# Nanobody interface review: an S24 family peptidase

The target is an S24 family peptidase from Staphylococcaceae, possibly a single domain of the protein. Its site combines hydrophobic helical surfaces, a short stretch of strand, and loops bearing polar and charged side chains.

Target sequence: MTSLDEYRRKTTVKRVHAAAAGLIGEELFDDLLEEEIEFYEDEVPNGTDFCVLVNGDSMEPTIREGTYAFFKEVHEINDGGIALVTLDGAAFIKRVDKYYDHIELISINPKYDSITVSSYNQFKVIGKLVM

Starting nanobody (VHH): QVQLVESGGGSVQAGGSLRLSCAASGTTFIIIAMGWFRQAPGKEREGVAALTADGSRIYYADSVKGRFTVSLDNAKNTVYLQMNSLKPEDTALYYCAAIVLIYLGRREPVEYFYWGQGTQVTVSA

Modelled complex:
Amino acid sequence: MTSLDEYRRKTTVKRVHAAAAGLIGEELFDDLLEEEIEFYEDEVPNGTDFCVLVNGDSMEPTIREGTYAFFKEVHEINDGGIALVTLDGAAFIKRVDKYYDHIELISINPKYDSITVSSYNQFKVIGKLVM
Amino acid sequence: QVQLVESGGGSVQAGGSLRLSCAASGTTFIIIAMGWFRQAPGKEREGVAALTADGSRIYYADSVKGRFTVSLDNAKNTVYLQMNSLKPEDTALYYCAAIVLIYLGRREPVEYFYWGQGTQVTVSA
Repeated sequence: MTSLDEYRRKTTVKRVHAAAAGLIGEELFDDLLEEEIEFYEDEVPNGTDFCVLVNGDSMEPTIREGTYAFFKEVHEINDGGIALVTLDGAAFIKRVDKYYDHIELISINPKYDSITVSSYNQFKVIGKLVM
Repeated sequence: QVQLVESGGGSVQAGGSLRLSCAASGTTFIIIAMGWFRQAPGKEREGVAALTADGSRIYYADSVKGRFTVSLDNAKNTVYLQMNSLKPEDTALYYCAAIVLIYLGRREPVEYFYWGQGTQVTVSA
């Protein structure tokens, strides 16, 4: 008997290693560690440019640890948006709350404290979450 | 903190070989990927070779394919670049780079990118 999954179409999505993408893309050639991950087409949100393996639980329950999150490539994010960002060489998936003189990176999981970003930090937006 | 220390640079005649090493050390971490970049005088820094720690991806720049081999010893947290058939245009400062996952107790693991300080490779005609 054929399972219904056998009839679902598949696609691939570029996987990005987030910490490298922000730094390498600025001054160097392509992020060459990128790989493609196979998904059923209906699992991939419209507007997806790449995916990232989620390493932590700081955005649970919205984003589950150990799963792939999907992103549209952007270089800016609206206040309150969930983004893939780099901060001083570290990569995070966080809600970005904007203030007139700083940014706060917010974990949806209340176990984790916010991270304050000031003009002294090296901060970049890599992508916005798509769901 | 993680530190990357390159070694093995030097001067060699065209057609010669060199082997670069880069050891990662520091607080508790897991290597996700390592690689080599280079910057020649007056040029932009460029990627040379890289690989993922699980061996699923290996990259070489077109200019070095067939001449250079990148490898990673996970037990030693050390990436190598075997450079054969060297040409004067390979002259550059070679940088090691790493993507690591730092996990400290019950804290969220953080993906982090590190550069080494570089090692000079000079290839004379």

Structures and outcomes are all computed rather than measured, with each effect resting on how a prediction model scores the interface. Numbering is sequential along each chain and follows no antibody scheme. Changes are always in the binder, and each variant is built on and compared with the baseline, the best design so far.

## The target strand and neighbouring helices

The first variant changes tyrosine 112 to valine in CDR3, where the ring lies against target Gly89 and Ala90. It is superior by the score and becomes the baseline. Valine keeps only Ala90, while CDR1 and CDR2 rearrange their helix contacts, so the smaller residue may let the binder settle differently.

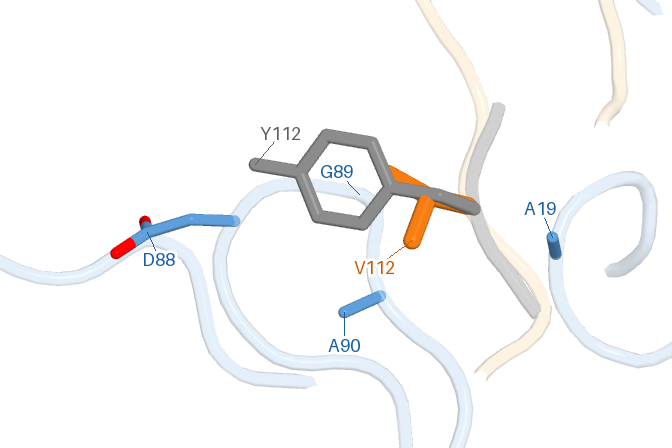
Tyrosine 112 to valine near target Gly89 and Ala90, with the old side chain gray, the new one orange and target residues blue. These views use one predicted model apiece and draw its polar contacts as dashes; only those that persist from model to model count as bonds in the text.

Next come glycine 35 to serine, threonine 52 to tyrosine and isoleucine 58 to glutamine. The threonine rests on target Leu32, while the glycine and isoleucine graze target Phe29 and Leu32, respectively. The predicted loss is large. The tyrosine hydrogen-bonds to target His17, Glu35 and the Leu33 backbone, but the pose shifts and CDR1 loses packing. Its bulk may be responsible, though no change is isolated.

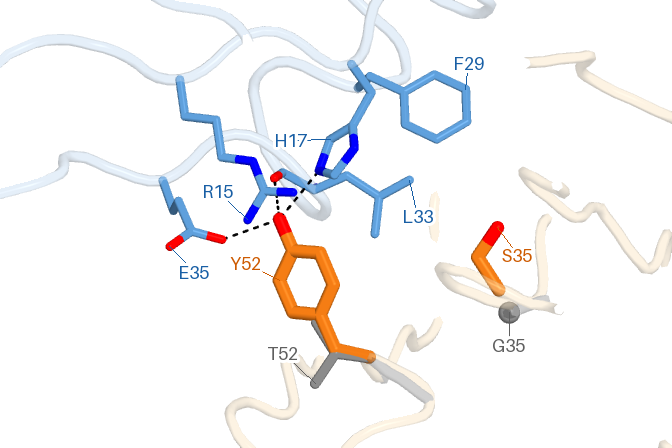
Threonine 52 to tyrosine and glycine 35 to serine near target His17, Phe29 and Glu35, with the old binder overlaid on the new pose.

Proline 109 to lysine is paired with phenylalanine 113 to asparagine. The proline touches target Asn55; the phenylalanine contacts target Ala19, Leu23 and Phe29 and bonds backbone to backbone with Gly89. The pair is predicted to strengthen binding and is carried forward. Lysine still touches Asn55, and asparagine keeps the Gly89 bond while adding one to the Ala19 backbone. That bond may help, as may a new salt bridge from binder Arg107 to target Asp57.

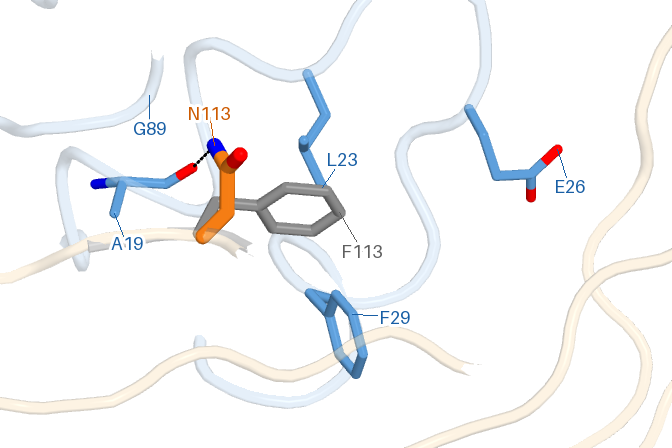
Phenylalanine 113 to asparagine among target Ala19, Leu23, Phe29 and Gly89.

## CDR2 and the target's polar loops

Leucine 51 to phenylalanine comes with arginine 107 to threonine. The leucine brushes target Leu32, and the arginine forms salt bridges with target Asp57 and Glu65. This variant is inferior by the score. Threonine trades the bridges for hydrogen bonds to target Asp57 and Tyr112, while phenylalanine adds bulk without new contact. Either change could be the cause.

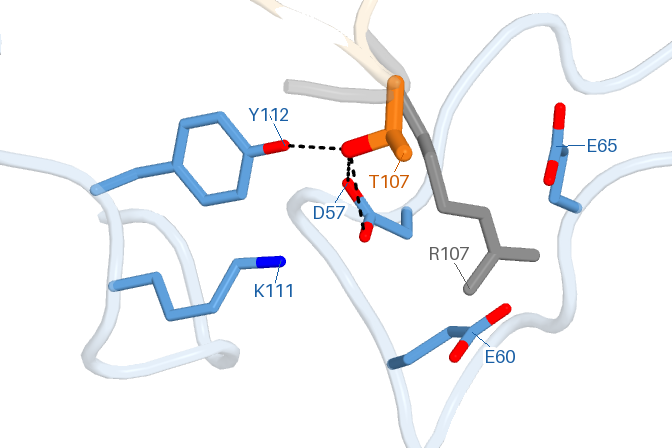
Arginine 107 to threonine near target Asp57, Glu65 and Tyr112.

Alanine 53 to serine alters a CDR2 residue with no stable target contact. The score is essentially unchanged, and the baseline stays. Serine also finds no partner, which probably explains the indifference.

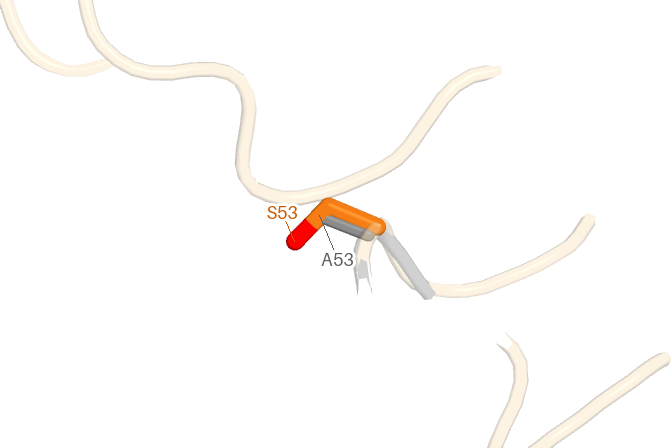
Alanine 53 to serine, with no target residue near enough to draw.

Arginine 57 to methionine replaces a side chain that lies on target Leu32 and hydrogen-bonds to the backbone of target Asp31, Leu32 and Glu34. The change is predicted to weaken binding. Methionine preserves the packing but cannot donate those bonds, suggesting that arginine's polar tip matters here.

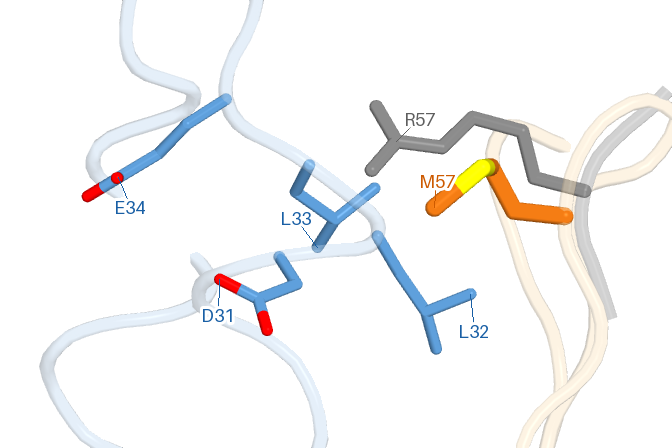
Arginine 57 to methionine beside target Asp31, Leu32 and Glu34.

Alanine 53 to serine returns alongside arginine 106 to serine and arginine 107 to glycine. The alanine has no partner, binder Arg106 leans on target Tyr112, and binder Arg107 bridges to target Asp57 and Glu65. The result is a predicted gain, and all three enter the baseline. Both new CDR3 residues only skim target Tyr112, but binder Lys109 now pairs with target Glu65, and binder Leu104 and Glu108 reach target Phe92. Since Ser53 alone makes little difference, the likely cause is a slimmer CDR3 loop repositioning.

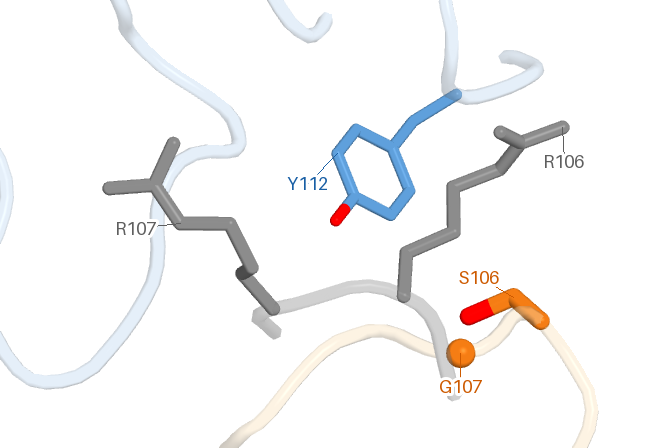
Arginine 107 to glycine and arginine 106 to serine near target Tyr112, with the old binder overlaid on the new pose.

The next variant combines leucine 51 to tyrosine, isoleucine 58 to phenylalanine and lysine 109 to arginine. The first two graze target Leu32, while the lysine bonds to the target's Asn55 backbone and Glu65 side chain. A predicted loss follows. The aromatics gain nothing, and arginine loses both polar links despite keeping the charge. Lysine's shape may fit better, although the CDR2 changes could also contribute.

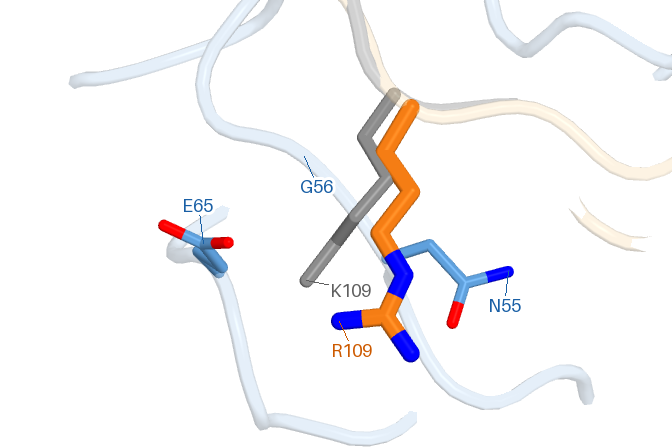
Lysine 109 to arginine near target Asn55, Gly56 and Glu65.

Tyrosine 59 to aspartate, alanine 97 to valine and glutamate 108 to glutamine are tried together. The tyrosine touches target Leu28 and the alanine target Phe29; the glutamate hydrogen-bonds to target Ser58, pairs with Lys94 and contacts Phe92 and Tyr112. By the score, the combination is inferior. Glutamine retains only target Tyr112, aspartate sits near the like-charged target Asp31, and valine stays on Phe29. Both the lost salt bridge and the repulsion are plausible causes.

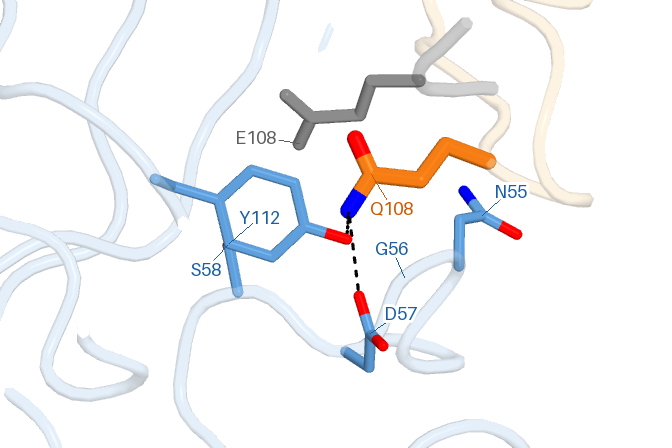
Glutamate 108 to glutamine near target Ser58 and Tyr112, with the old binder overlaid on the new pose.

## The hydrophobic face around target Ala19 and Phe29

Alanine 50 to proline changes a residue seated against target Leu28 and Phe29. The variant scores about level and is not adopted. Proline keeps both contacts, so either compact nonpolar residue seems to fit.

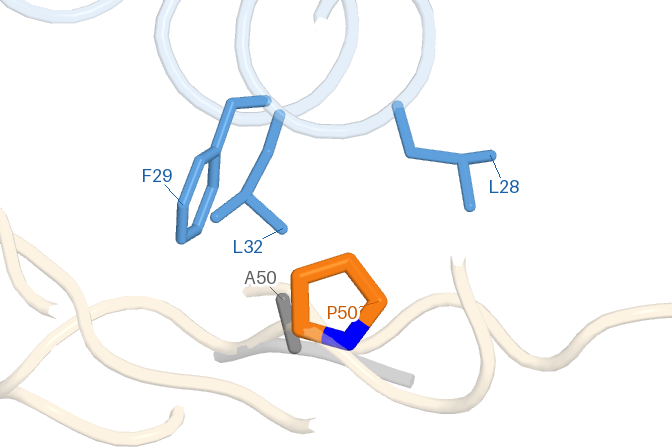
Alanine 50 to proline against target Leu28 and Phe29.

Isoleucine 99 to arginine affects a CDR3 residue nestled among target Ala19, Ala20 and Phe29. Binding is predicted to weaken greatly. Arginine gains a salt bridge to target Asp30 and a bond to the His17 backbone, but binder Glu111 loses its bonds to target Asn55 and Ala91. A long, charged side chain in this nonpolar spot probably displaces its neighbours.

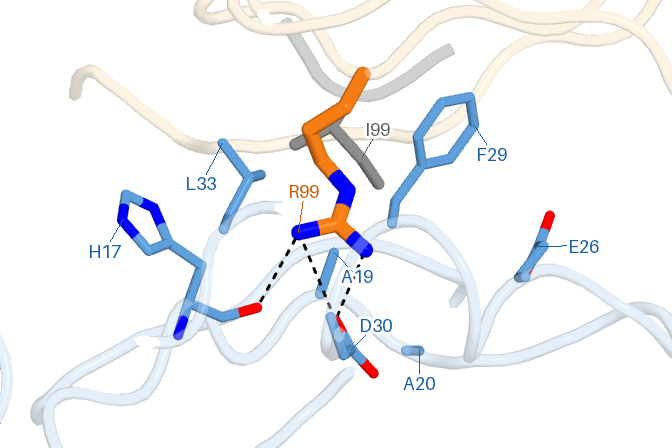
Isoleucine 99 to arginine among target His17, Ala19, Phe29 and Asp30.

Asparagine 113 to tyrosine replaces the residue that bonds to the backbone of target Ala19 and Gly89. It brings a predicted loss. Tyrosine holds on to target Leu23 and Gly89 but lacks the Ala19 bond, which suggests that the small amide is useful in its own right.

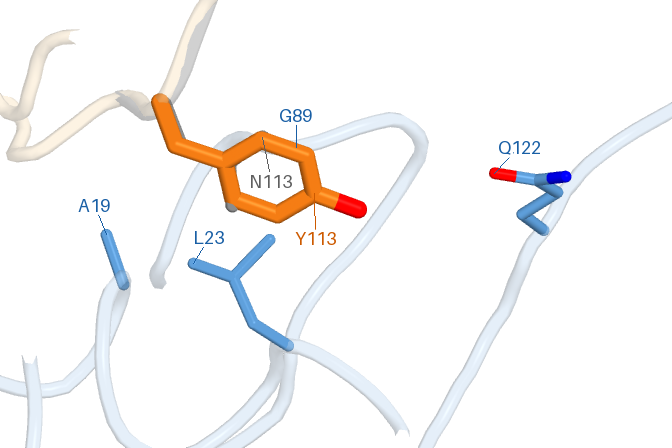
Asparagine 113 to tyrosine near target Ala19, Leu23 and Gly89.

## Across the site, from target Asp57 to the helices and strand

Glycine 107 to aspartate adds a side chain where the binder just brushes target Tyr112. The variant is inferior by the score. Aspartate forms a salt bridge with target Lys111, but both it and binder Glu108 lie near target Asp57, and some packing on target Phe92 disappears. Repulsion or reduced loop flexibility may outweigh the new bridge.

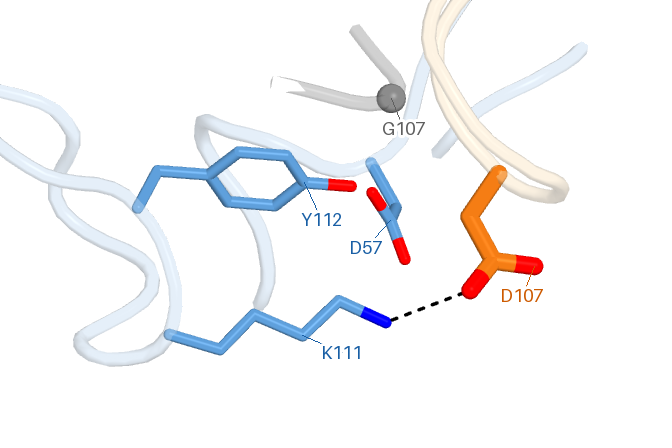
Glycine 107 to aspartate near target Asp57 and Lys111, with the old binder overlaid on the new pose.

Another variant joins arginine 57 to lysine, isoleucine 99 to valine and glutamate 111 to arginine. In the baseline, the arginine grips the backbone around target Leu32, the isoleucine contacts target Ala19, Ala20 and Phe29, and the glutamate bonds to target His17, Asn55 and Ala91. The outcome is a large predicted loss. Lysine makes none of the backbone bonds, valine touches target Ala18 and Phe29, and the new arginine trades target His17 for the Leu53 backbone. With several anchors disturbed, the blame cannot be divided.

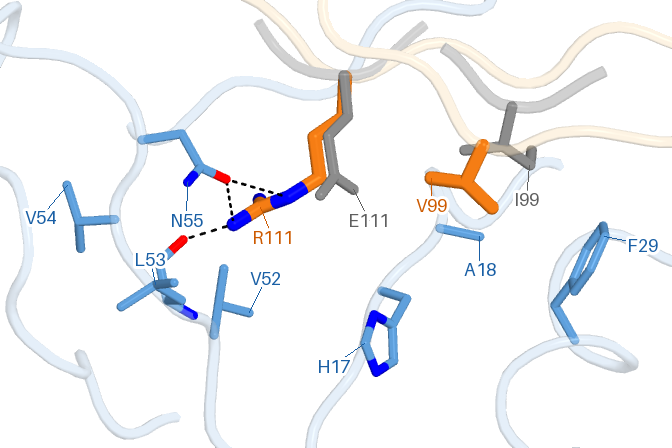
Glutamate 111 to arginine and isoleucine 99 to valine near target His17, Phe29, Leu53 and Asn55.

Tyrosine 59 to phenylalanine removes the hydroxyl from a ring resting on target Leu28. Predicted binding holds steady, and tyrosine stays in the baseline. The ring contact persists, so the hydroxyl appears dispensable.

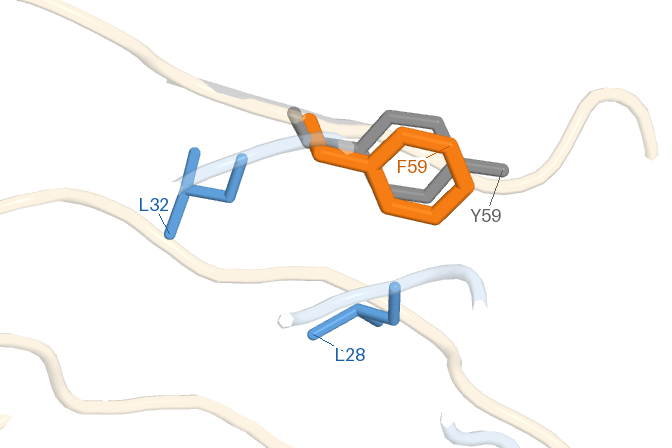
Tyrosine 59 to phenylalanine beside target Leu28 and Leu32.

Arginine 57 to asparagine and asparagine 113 to leucine both replace residues that bond to target backbone, around Leu32 and at Ala19, respectively. Together they are predicted to weaken binding. The new asparagine only touches target Glu35, and leucine lies against target Ala19, Ala20 and Phe29. Packing apparently fails to make up for the hydrogen bonds lost at the two positions.

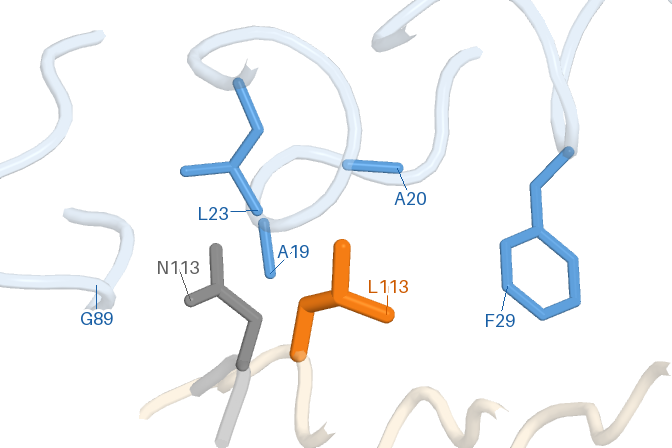
Asparagine 113 to leucine among target Ala19, Ala20, Phe29 and Gly89.

Isoleucine 99 to phenylalanine puts a ring at the position touching target Ala19, Ala20 and Phe29. It is far inferior by the score. The ring keeps both alanines but exchanges target Phe29 for Leu33, and binder Ala33 also loses Phe29. Shape seems to matter here as well as hydrophobicity.

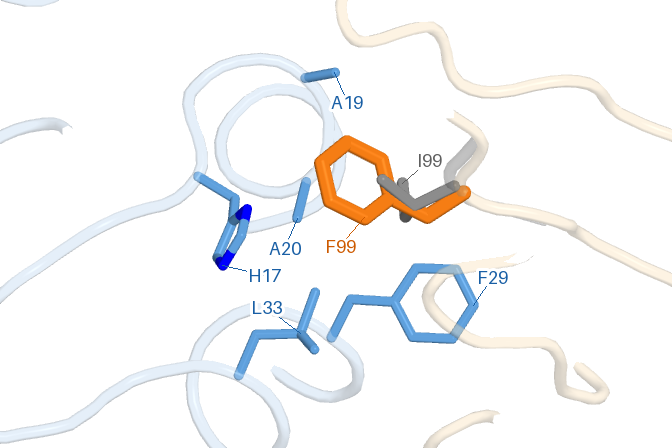
Isoleucine 99 to phenylalanine among target Ala19, Ala20, Phe29 and Leu33.

Valine 110 to methionine lengthens a side chain that sits on target Phe92. A predicted loss results. Methionine additionally reaches target Ala90, but binder Leu104 and Glu108 come away from Phe92, so the extra length may crowd the loop.

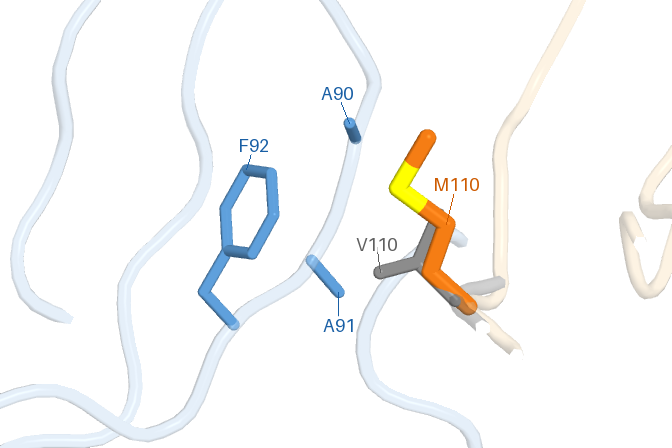
Valine 110 to methionine beside target Ala90, Ala91 and Phe92.

## The whole interface

The best design is the baseline established by the changes at positions 53, 106 and 107. It differs from the start by Ser53, Ser106, Gly107, Lys109, Val112 and Asn113. It is far superior to the start by the score, and its interface is predicted with confidence.

Final nanobody: QVQLVESGGGSVQAGGSLRLSCAASGTTFIIIAMGWFRQAPGKEREGVAALTSDGSRIYYADSVKGRFTVSLDNAKNTVYLQMNSLKPEDTALYYCAAIVLIYLGSGEKVEVNYWGQGTQVTVSA

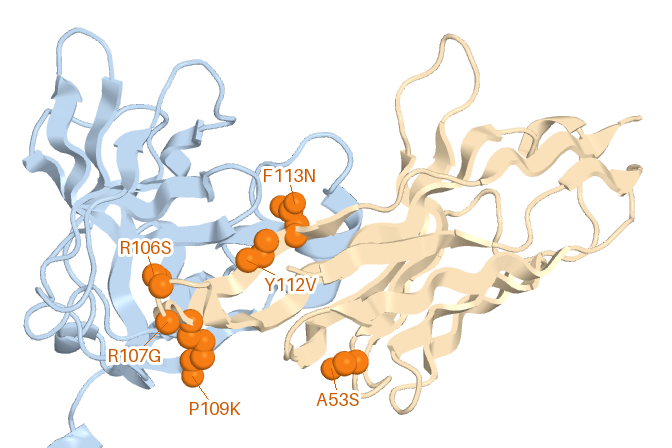
The final complex, with the target pale blue, the binder pale orange and side chains that differ from the start as orange spheres.

The predictions favor a close nonpolar fit over target Ala19, Ala20, Leu28 and Phe29. Binder Ile99 is the most sensitive position tested there, supported by Ala33, Phe37, a compact residue at 50 and an aromatic ring at 59. Along the target strand, they favor valine at binder positions 110 and 112 over the larger residues tried.

Around that core, the favored polar contacts are specific. Binder Arg57 and Asn113 bond to target backbone, Glu111 to target His17 and Asn55, Glu108 to target Ser58 and Lys94, and Lys109 to target Asn55 and Glu65. Evidence for the last three, and for small residues at 106 and 107 together, comes from combined changes.

The predictions argue against replacing binder Ile99, swapping the backbone-bonding side chains for hydrophobic ones, and adding acidic residues near target Asp57 or, less certainly, Asp31. A new salt bridge or extra packing is not enough when existing contacts give way to accommodate it.